A Helical Minibinder for a DUF1566 Domain-Containing Protein

The target is a DUF1566 domain-containing protein from Pseudomonas, and the sequence shown may be only one domain of it. The binder is a minibinder of 77 residues. Every structure and every binding effect described here was computed, not measured, and whether any of these designs really binds is unknown.

Target sequence: MTTKNIELPAIGQPFPGQGGIYAGFMPARNGAEGYHLILGDELPGRFEWGPYDDLAQATSLVDGLANTKALLAADGTYPAAQGAAAHTAEGRADFYLPAAAELYEIWLNLNGKLAGWVWSSSQRSADSAFYVGFDDGNQHDTGKLYELRVRPVRRFIQ

Starting design: MLKNLSEEELVEIMYKLAKEKYPEIKNIDDPEDLYVYFDENKEEIYNYFVEKYGEGGSTQILYRAFSKAWKKIKAEQ

The site on the target is built mostly from loops, which supply Arg46, Glu48, Tyr52, Asp127 and the run from Lys144 to Arg149. Strands add Trp117 and Gly143. It therefore offers aromatic surface, charges of both signs and exposed backbone. The starting binder met it with two helices. On helix 3, Pro31 lay against the target's Arg46, Glu32 paired with Arg149 and touched Trp117, and Tyr35 packed on Trp117 and Tyr146. On helix 4, the side chain of Gln60 hydrogen-bonded to target backbone, Arg64 paired with Glu48, and Ser67 and Lys71 both reached Glu147. In the loop before helix 3, Asp30 paired with Arg46. In what follows, the parent is the best design so far.

The first mutant was Q60A. In the parent, Gln60 on helix 4 packed on the target's Tyr52, Gly143, Leu145 and Tyr146, and its side chain hydrogen-bonded to the backbone of Asp127, Lys144 and Leu145. Computed Q60A vs. the parent: strongly negative for binding. No reliable placement of the mutant emerged, so its new contacts cannot be described. A likely reason is that alanine is small and nonpolar and cannot replace those hydrogen bonds. The parent was kept.

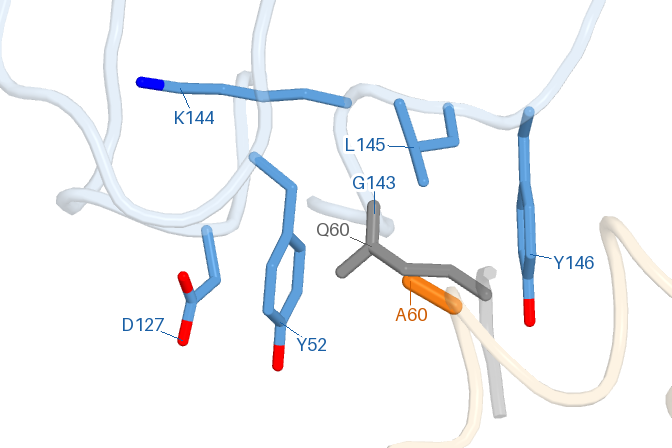
Close-up of Q60A, with the old side chain in gray, the new one in orange, and the target's Tyr52, Asp127, Gly143, Lys144, Leu145 and Tyr146 in blue. In every panel, a dashed line is a polar contact in that particular model; the text follows the consensus of the predictions, so the two can differ.

The next mutant was R64G, one turn further along helix 4. Arg64 formed a salt bridge with the target's Glu48 and packed on Leu145. R64G is expected to weaken binding severely. The modelled complex was again too uncertain to read contacts from. Glycine has no side chain, so both the charge and the packing surface were gone, which probably accounts for the loss. The parent stayed in place.

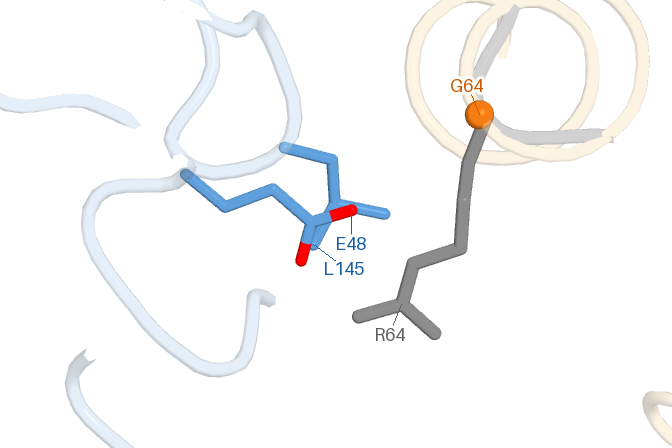
Close-up of R64G, laid onto the earlier design's pose, with the target's Glu48 and Leu145.

S67H came next. Ser67, also on helix 4, made a hydrogen bond to the target's Glu147. Verdict on the S67H variant of this binder: a badly impaired binder, by prediction. The model did not settle on a trustworthy pose. Histidine is much bulkier than serine, and there may be too little room for it here. The parent was unchanged.

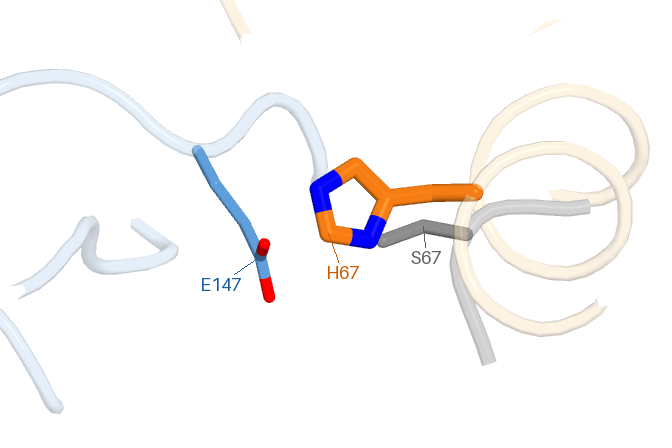
Close-up of S67H, with the target's Glu147.

The following mutant, R64E, returned to the residue that paired with the target's Glu48 and packed on Leu145. The model says R64E greatly weakens the interface with the target. No dependable pose was found. The edit replaced a positive charge with a negative one opposite a glutamate, so repulsion is the probable cause. The parent was retained.

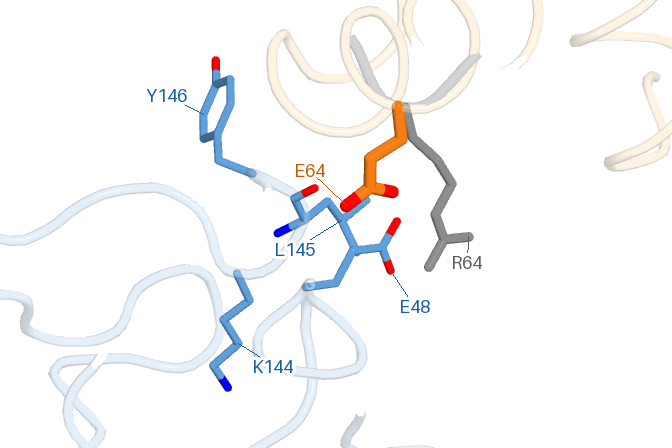
Close-up of R64E, laid onto the earlier design's pose, with the target's Glu48, Lys144, Leu145 and Tyr146.

I61M changed the neighbor of Gln60 on helix 4. Ile61 packed on the target's Tyr52. The predicted affinity of the I61M variant, set against the parent, comes out about even. Met61 kept Tyr52 and also reached Leu145. Both side chains are nonpolar and similar in size, which may be why the exchange mattered so little. The edit was not carried forward.

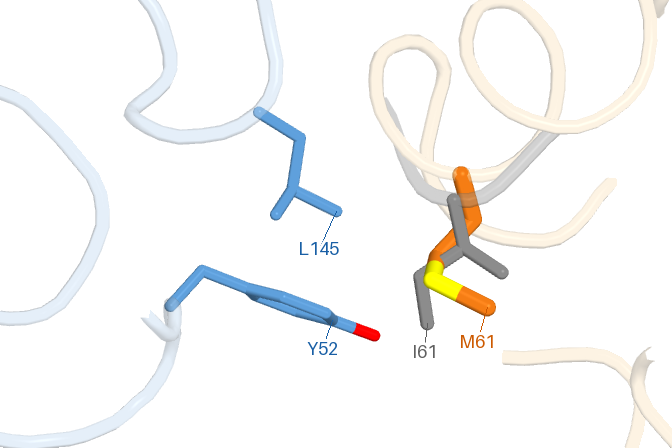
Close-up of I61M, with the target's Tyr52 and Leu145.

The next mutant carried three edits, Y35F + S58Q + R64F. Tyr35 on helix 3 packed on the target's Trp117 and Tyr146, Ser58 in the loop before helix 4 made only slight contact with Tyr52, and Arg64 held Glu48 and Leu145. Y35F + S58Q + R64F on the target: probable impairment, and a large one. The pose was too uncertain to interpret. The edits cannot be separated, although losing the charge of Arg64 would fit the results of R64G and R64E. The parent remained.

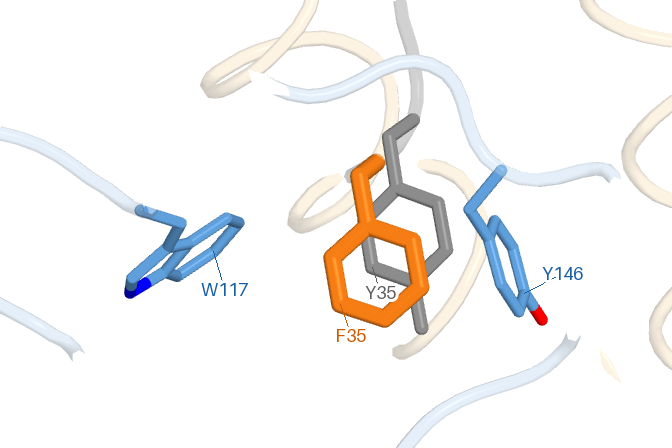
Close-up of Y35F, with the target's Trp117 and Tyr146.

K71R altered the far end of helix 4, where Lys71 formed a salt bridge with the target's Glu147. Computed K71R vs. the parent: roughly flat for binding. Arg71 kept the salt bridge. Elsewhere, Tyr35 gained a hydrogen bond to Thr142, Tyr63 gained one to Glu147, and Val36 packed on Trp117. The preserved positive charge probably explains the near tie; the extra contacts brought no clear predicted benefit. The edit was not adopted.

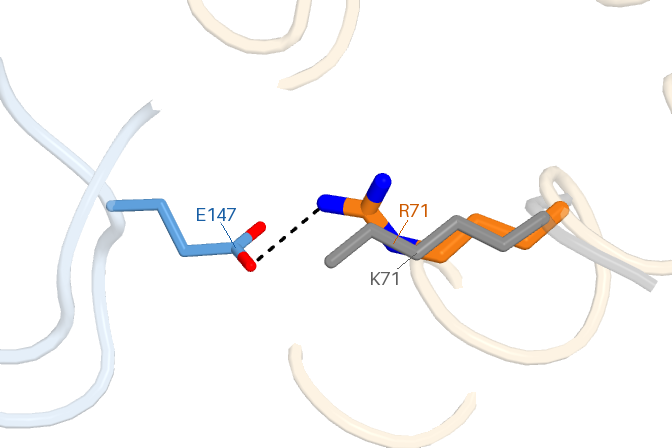
Close-up of K71R, with the target's Glu147.

P31N was made at the start of helix 3, where Pro31 packed on the target's Arg46. P31N is expected to improve binding. Asn31 still packed on Arg46 and added a hydrogen bond to Glu147. Asparagine has a polar side chain that can form such a bond and proline does not, which is a plausible source of the gain. This mutant became the parent, so Asn31 was carried forward.

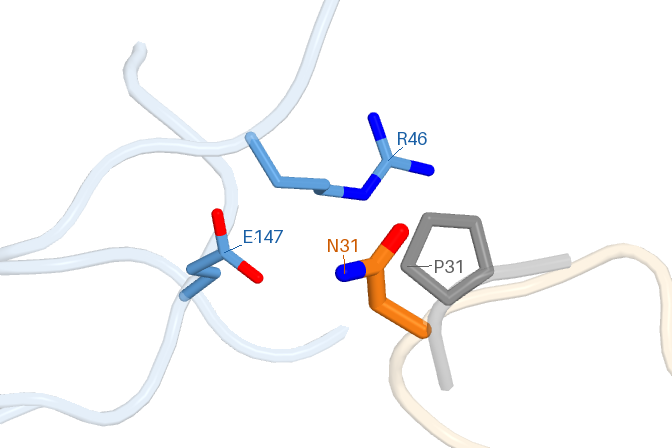
Close-up of P31N, with the target's Arg46 and Glu147.

The next mutant combined Y35N + N41Y + K72Q. Tyr35 packed on the target's Trp117 and Tyr146, while Asn41 on helix 3 and Lys72 on helix 4 had no steady contact with the target. Verdict on the Y35N + N41Y + K72Q variant of this binder: a greatly improved binder, by prediction. Asn35 kept Tyr146 but not Trp117, which Val36 now covered, and Asp39 both packed on Tyr146 and hydrogen-bonded to it. Tyr41 and Gln72 still made no steady contact. The smaller residue at 35 may have let its neighbors come closer, but this mutant alone cannot divide the credit among the three edits. All three were carried forward in the new parent.

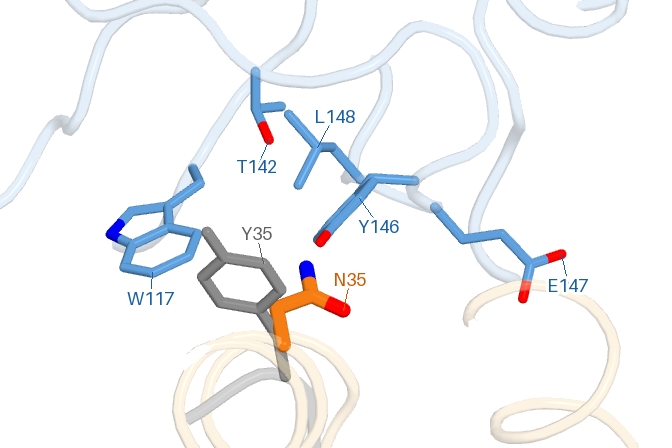
Close-up of Y35N, with the target's Trp117, Thr142, Tyr146, Glu147 and Leu148.

D39L tested the residue on helix 3 that now packed on the target's Tyr146 and hydrogen-bonded to it. The model says D39L weakens the interface with the target. Leu39 still packed on Tyr146, but the hydrogen bond was gone. Leucine's side chain is nonpolar and cannot make one, which is the likely reason. The parent was kept.

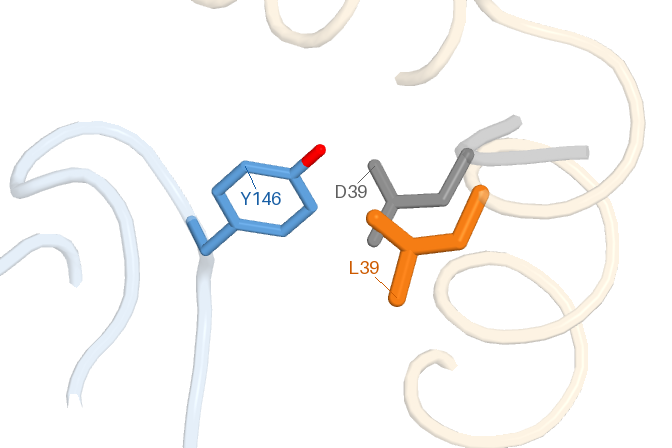
Close-up of D39L, with the target's Tyr146.

S67K placed a long, charged side chain where Ser67 hydrogen-bonded to the target's Glu147. The predicted affinity of the S67K variant, set against the parent, comes out far behind. Lys67 packed on Glu147 and formed a salt bridge with it, but Lys71 lost its own. One charge pair seems to have replaced another, which explains the lack of a gain better than it explains so large a loss. The parent was retained.

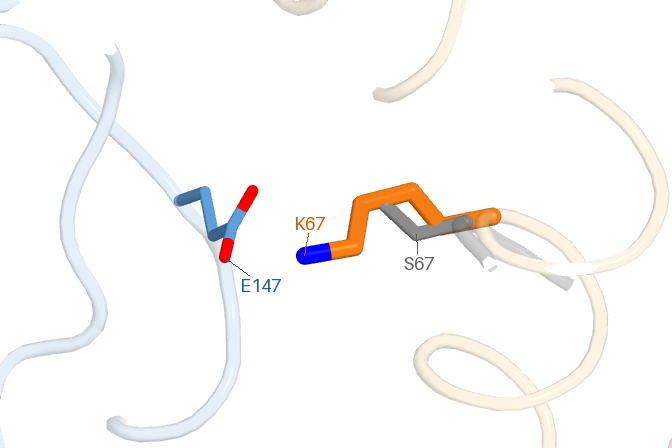
Close-up of S67K, with the target's Glu147.

N35L changed a residue that packed on the target's Tyr146. N35L on the target: probable impairment. Leu35 packed on both Trp117 and Tyr146, and Ile61 reached Leu145. Against that, Asp39 lost its packing and hydrogen bond to Tyr146, and Gln60 no longer packed on Tyr52. The added nonpolar contact apparently did not make up for what was lost around it. Asn35 stayed.

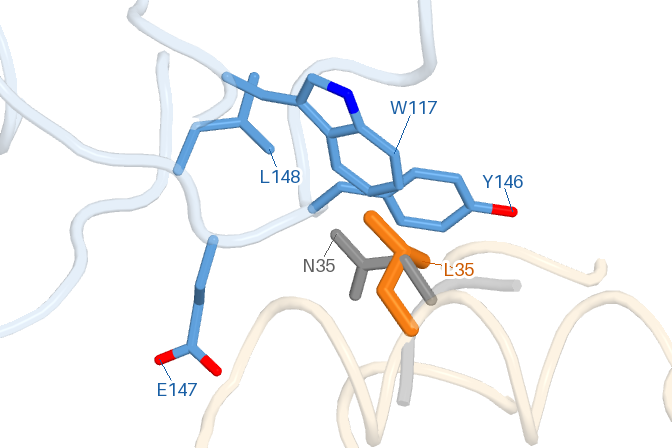
Close-up of N35L, with the target's Trp117, Tyr146, Glu147 and Leu148.

N35Y + E40K + K68A followed. Asn35 packed on the target's Tyr146, while Glu40 on helix 3 and Lys68 on helix 4 had no steady contact. Computed N35Y + E40K + K68A vs. the parent: negative for binding. Tyr35 packed on Trp117 and Tyr146, and Ile61 gained Leu145, but Val36 lost Trp117 and Asp39 lost both its contacts with Tyr146. Lys40 and Ala68 touched nothing steadily. The bulk of tyrosine may have displaced its neighbors, though the three edits were not separated. The parent was unchanged.

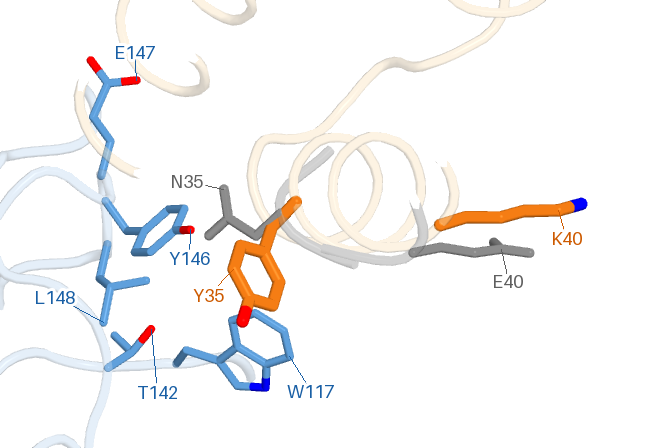
Close-up of N35Y and E40K, with the target's Trp117, Thr142, Tyr146, Glu147 and Leu148.

Q60L returned to helix 4. In this parent, Gln60 packed on the target's Tyr52, Gly143 and Leu145, and its side chain hydrogen-bonded to the backbone of Asp127, Lys144 and Leu145. Q60L is expected to weaken binding by a wide margin. Leu60 packed more broadly, adding Asp127 and Tyr146, and Asn35 gained Trp117, but all three hydrogen bonds disappeared. A nonpolar side chain cannot form them, and the wider packing seems not to have compensated. The parent stayed.

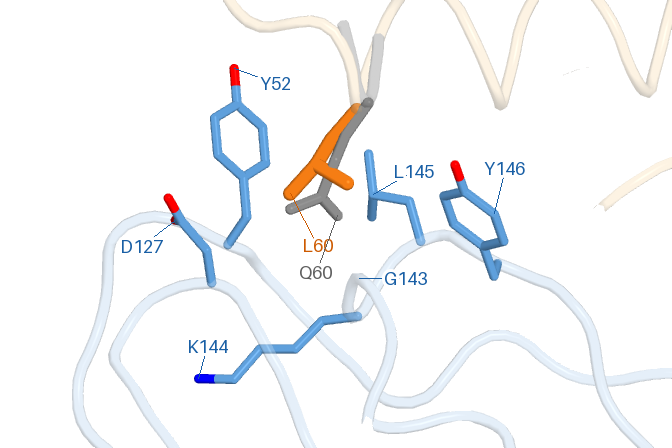
Close-up of Q60L, with the target's Tyr52, Asp127, Gly143, Lys144, Leu145 and Tyr146.

Q60N was made at the same residue, with the same packing and hydrogen bonds at stake. Verdict on the Q60N variant of this binder: an improved binder, by prediction. Asn60 kept every one of those contacts. Asn35 gained packing on Trp117, while Ser67 lost its hydrogen bond to Glu147. Asparagine carries the same amide group on a shorter side chain, which fits the retained contacts; the contacts do not fully explain the gain. Asn60 was carried forward in a new parent.

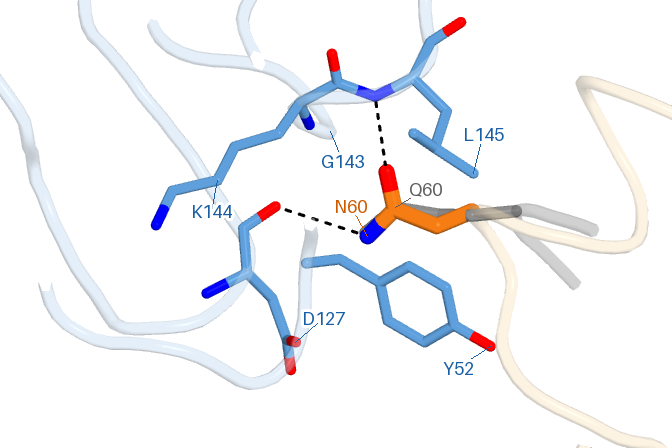
Close-up of Q60N, with the target's Tyr52, Asp127, Gly143, Lys144 and Leu145.

The next mutant was F38L + D39S + K71E. Phe38 on helix 3 packed on the target's Tyr146, Asp39 packed on and hydrogen-bonded to the same residue, and Lys71 paired with Glu147. The model says F38L + D39S + K71E greatly weakens the interface with the target. No pose was secure enough to describe. Putting a glutamate opposite Glu147 would be expected to hurt, but the share of each edit is unknown. The parent was retained.

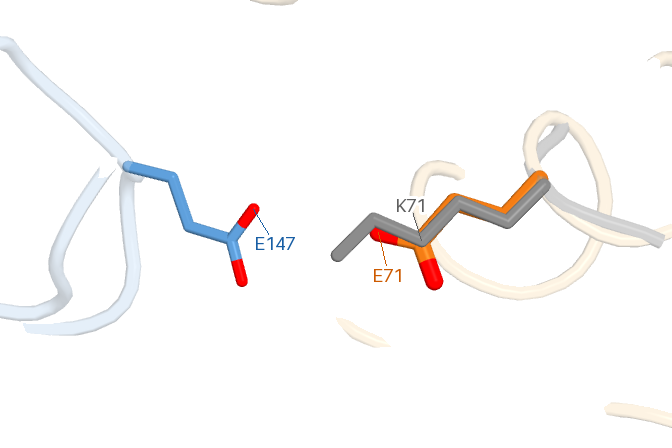
Close-up of K71E, laid onto the earlier design's pose, with the target's Glu147.

E32N changed a helix 3 residue that packed on the target's Gly116 and Trp117, hydrogen-bonded through its side chain to the backbone of Trp117, and paired with Arg149. The predicted affinity of the E32N variant, set against the parent, comes out about even. Asn32 kept all but the salt bridge. Asp30 formed salt bridges with Arg46 and Arg149, and the side chain of Asn35 hydrogen-bonded to the backbone of Glu147, while Ser58 lost Tyr52. Asp30's charge may have stood in for the one removed. The edit was not adopted.

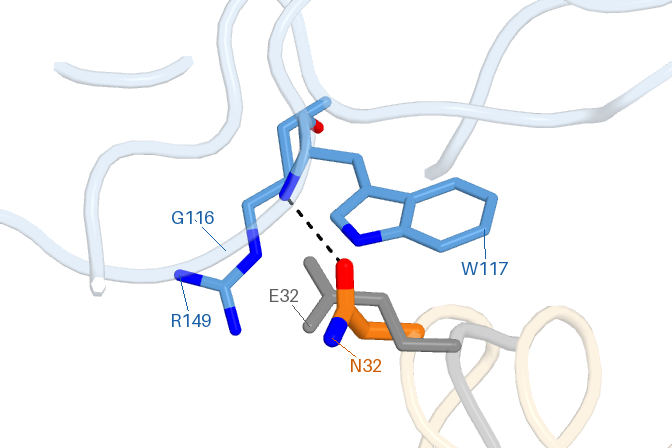
Close-up of E32N, with the target's Gly116, Trp117 and Arg149.

F38W + D39E + S67N was tried next. Phe38 packed on the target's Tyr146, Asp39 packed on and hydrogen-bonded to it, and Ser67 now made only marginal contact with Glu147. F38W + D39E + S67N on the target: probable impairment. Trp38 packed on Tyr146 and added a hydrogen bond, Glu39 kept both of its contacts, and Asn67 remained marginal. Asp30 also paired with Arg46, and Asn35's side chain hydrogen-bonded to the backbone of Glu147. These contacts do not explain the predicted loss, and the edits were not separated. The parent was kept.

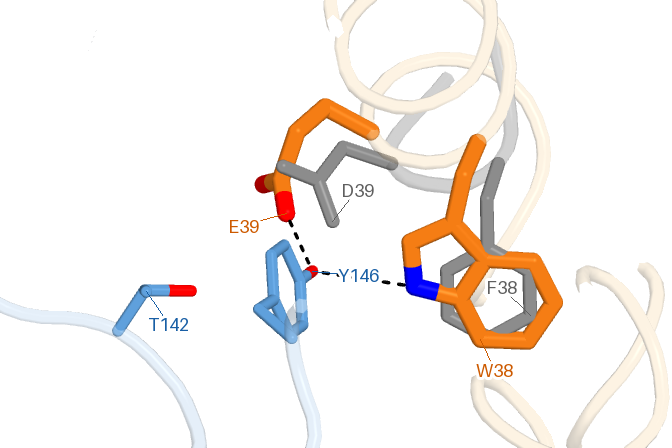
Close-up of F38W and D39E, with the target's Thr142 and Tyr146.

The best design overall was therefore the mutant that Q60N produced, which differs from the start by P31N + Y35N + N41Y + K72Q + Q60N. It is predicted to bind far better than the starting design, through a confidently modelled interface.

Final design: MLKNLSEEELVEIMYKLAKEKYPEIKNIDDNEDLNVYFDEYKEEIYNYFVEKYGEGGSTNILYRAFSKAWKQIKAEQ

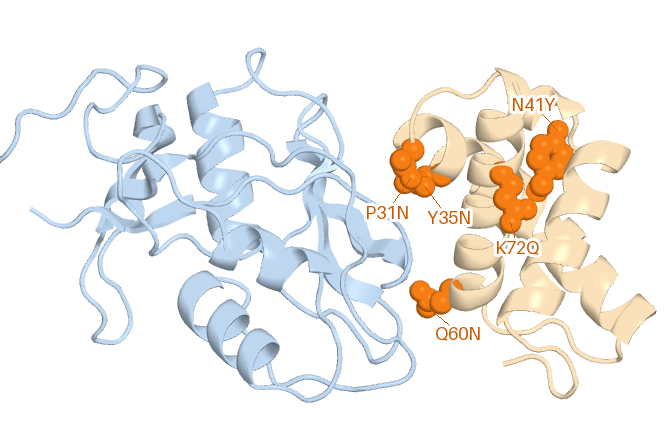
The whole final complex, with the target in pale blue, the binder in pale orange, and the side chains that differ from the start shown as orange spheres.

For this target, the predictions favor a binder whose helix 4 brings a short amide side chain to the backbone of Asp127, Lys144 and Leu145. At position 60, asparagine did better than glutamine, and alanine and leucine did far worse. Position 64 calls for arginine facing Glu48; glycine and glutamate each failed badly alone, and phenylalanine did so in a group. Position 71 suits a positive charge near Glu147, from lysine or arginine. At position 67, small serine is favored over histidine or lysine, although its hydrogen bond appears dispensable. On helix 3, asparagine is favored over proline at 31. At 35 it is favored over leucine, and probably over tyrosine, which was tested only alongside other edits. Aspartate at 39 beats leucine, while serine and glutamate there were never tested alone. Positions 32 and 61 look tolerant, at least of asparagine and methionine respectively. The main things to avoid are negative charge facing Glu48, nonpolar side chains where hydrogen bonds are needed, and the assumption that more contact always means a better predicted binder.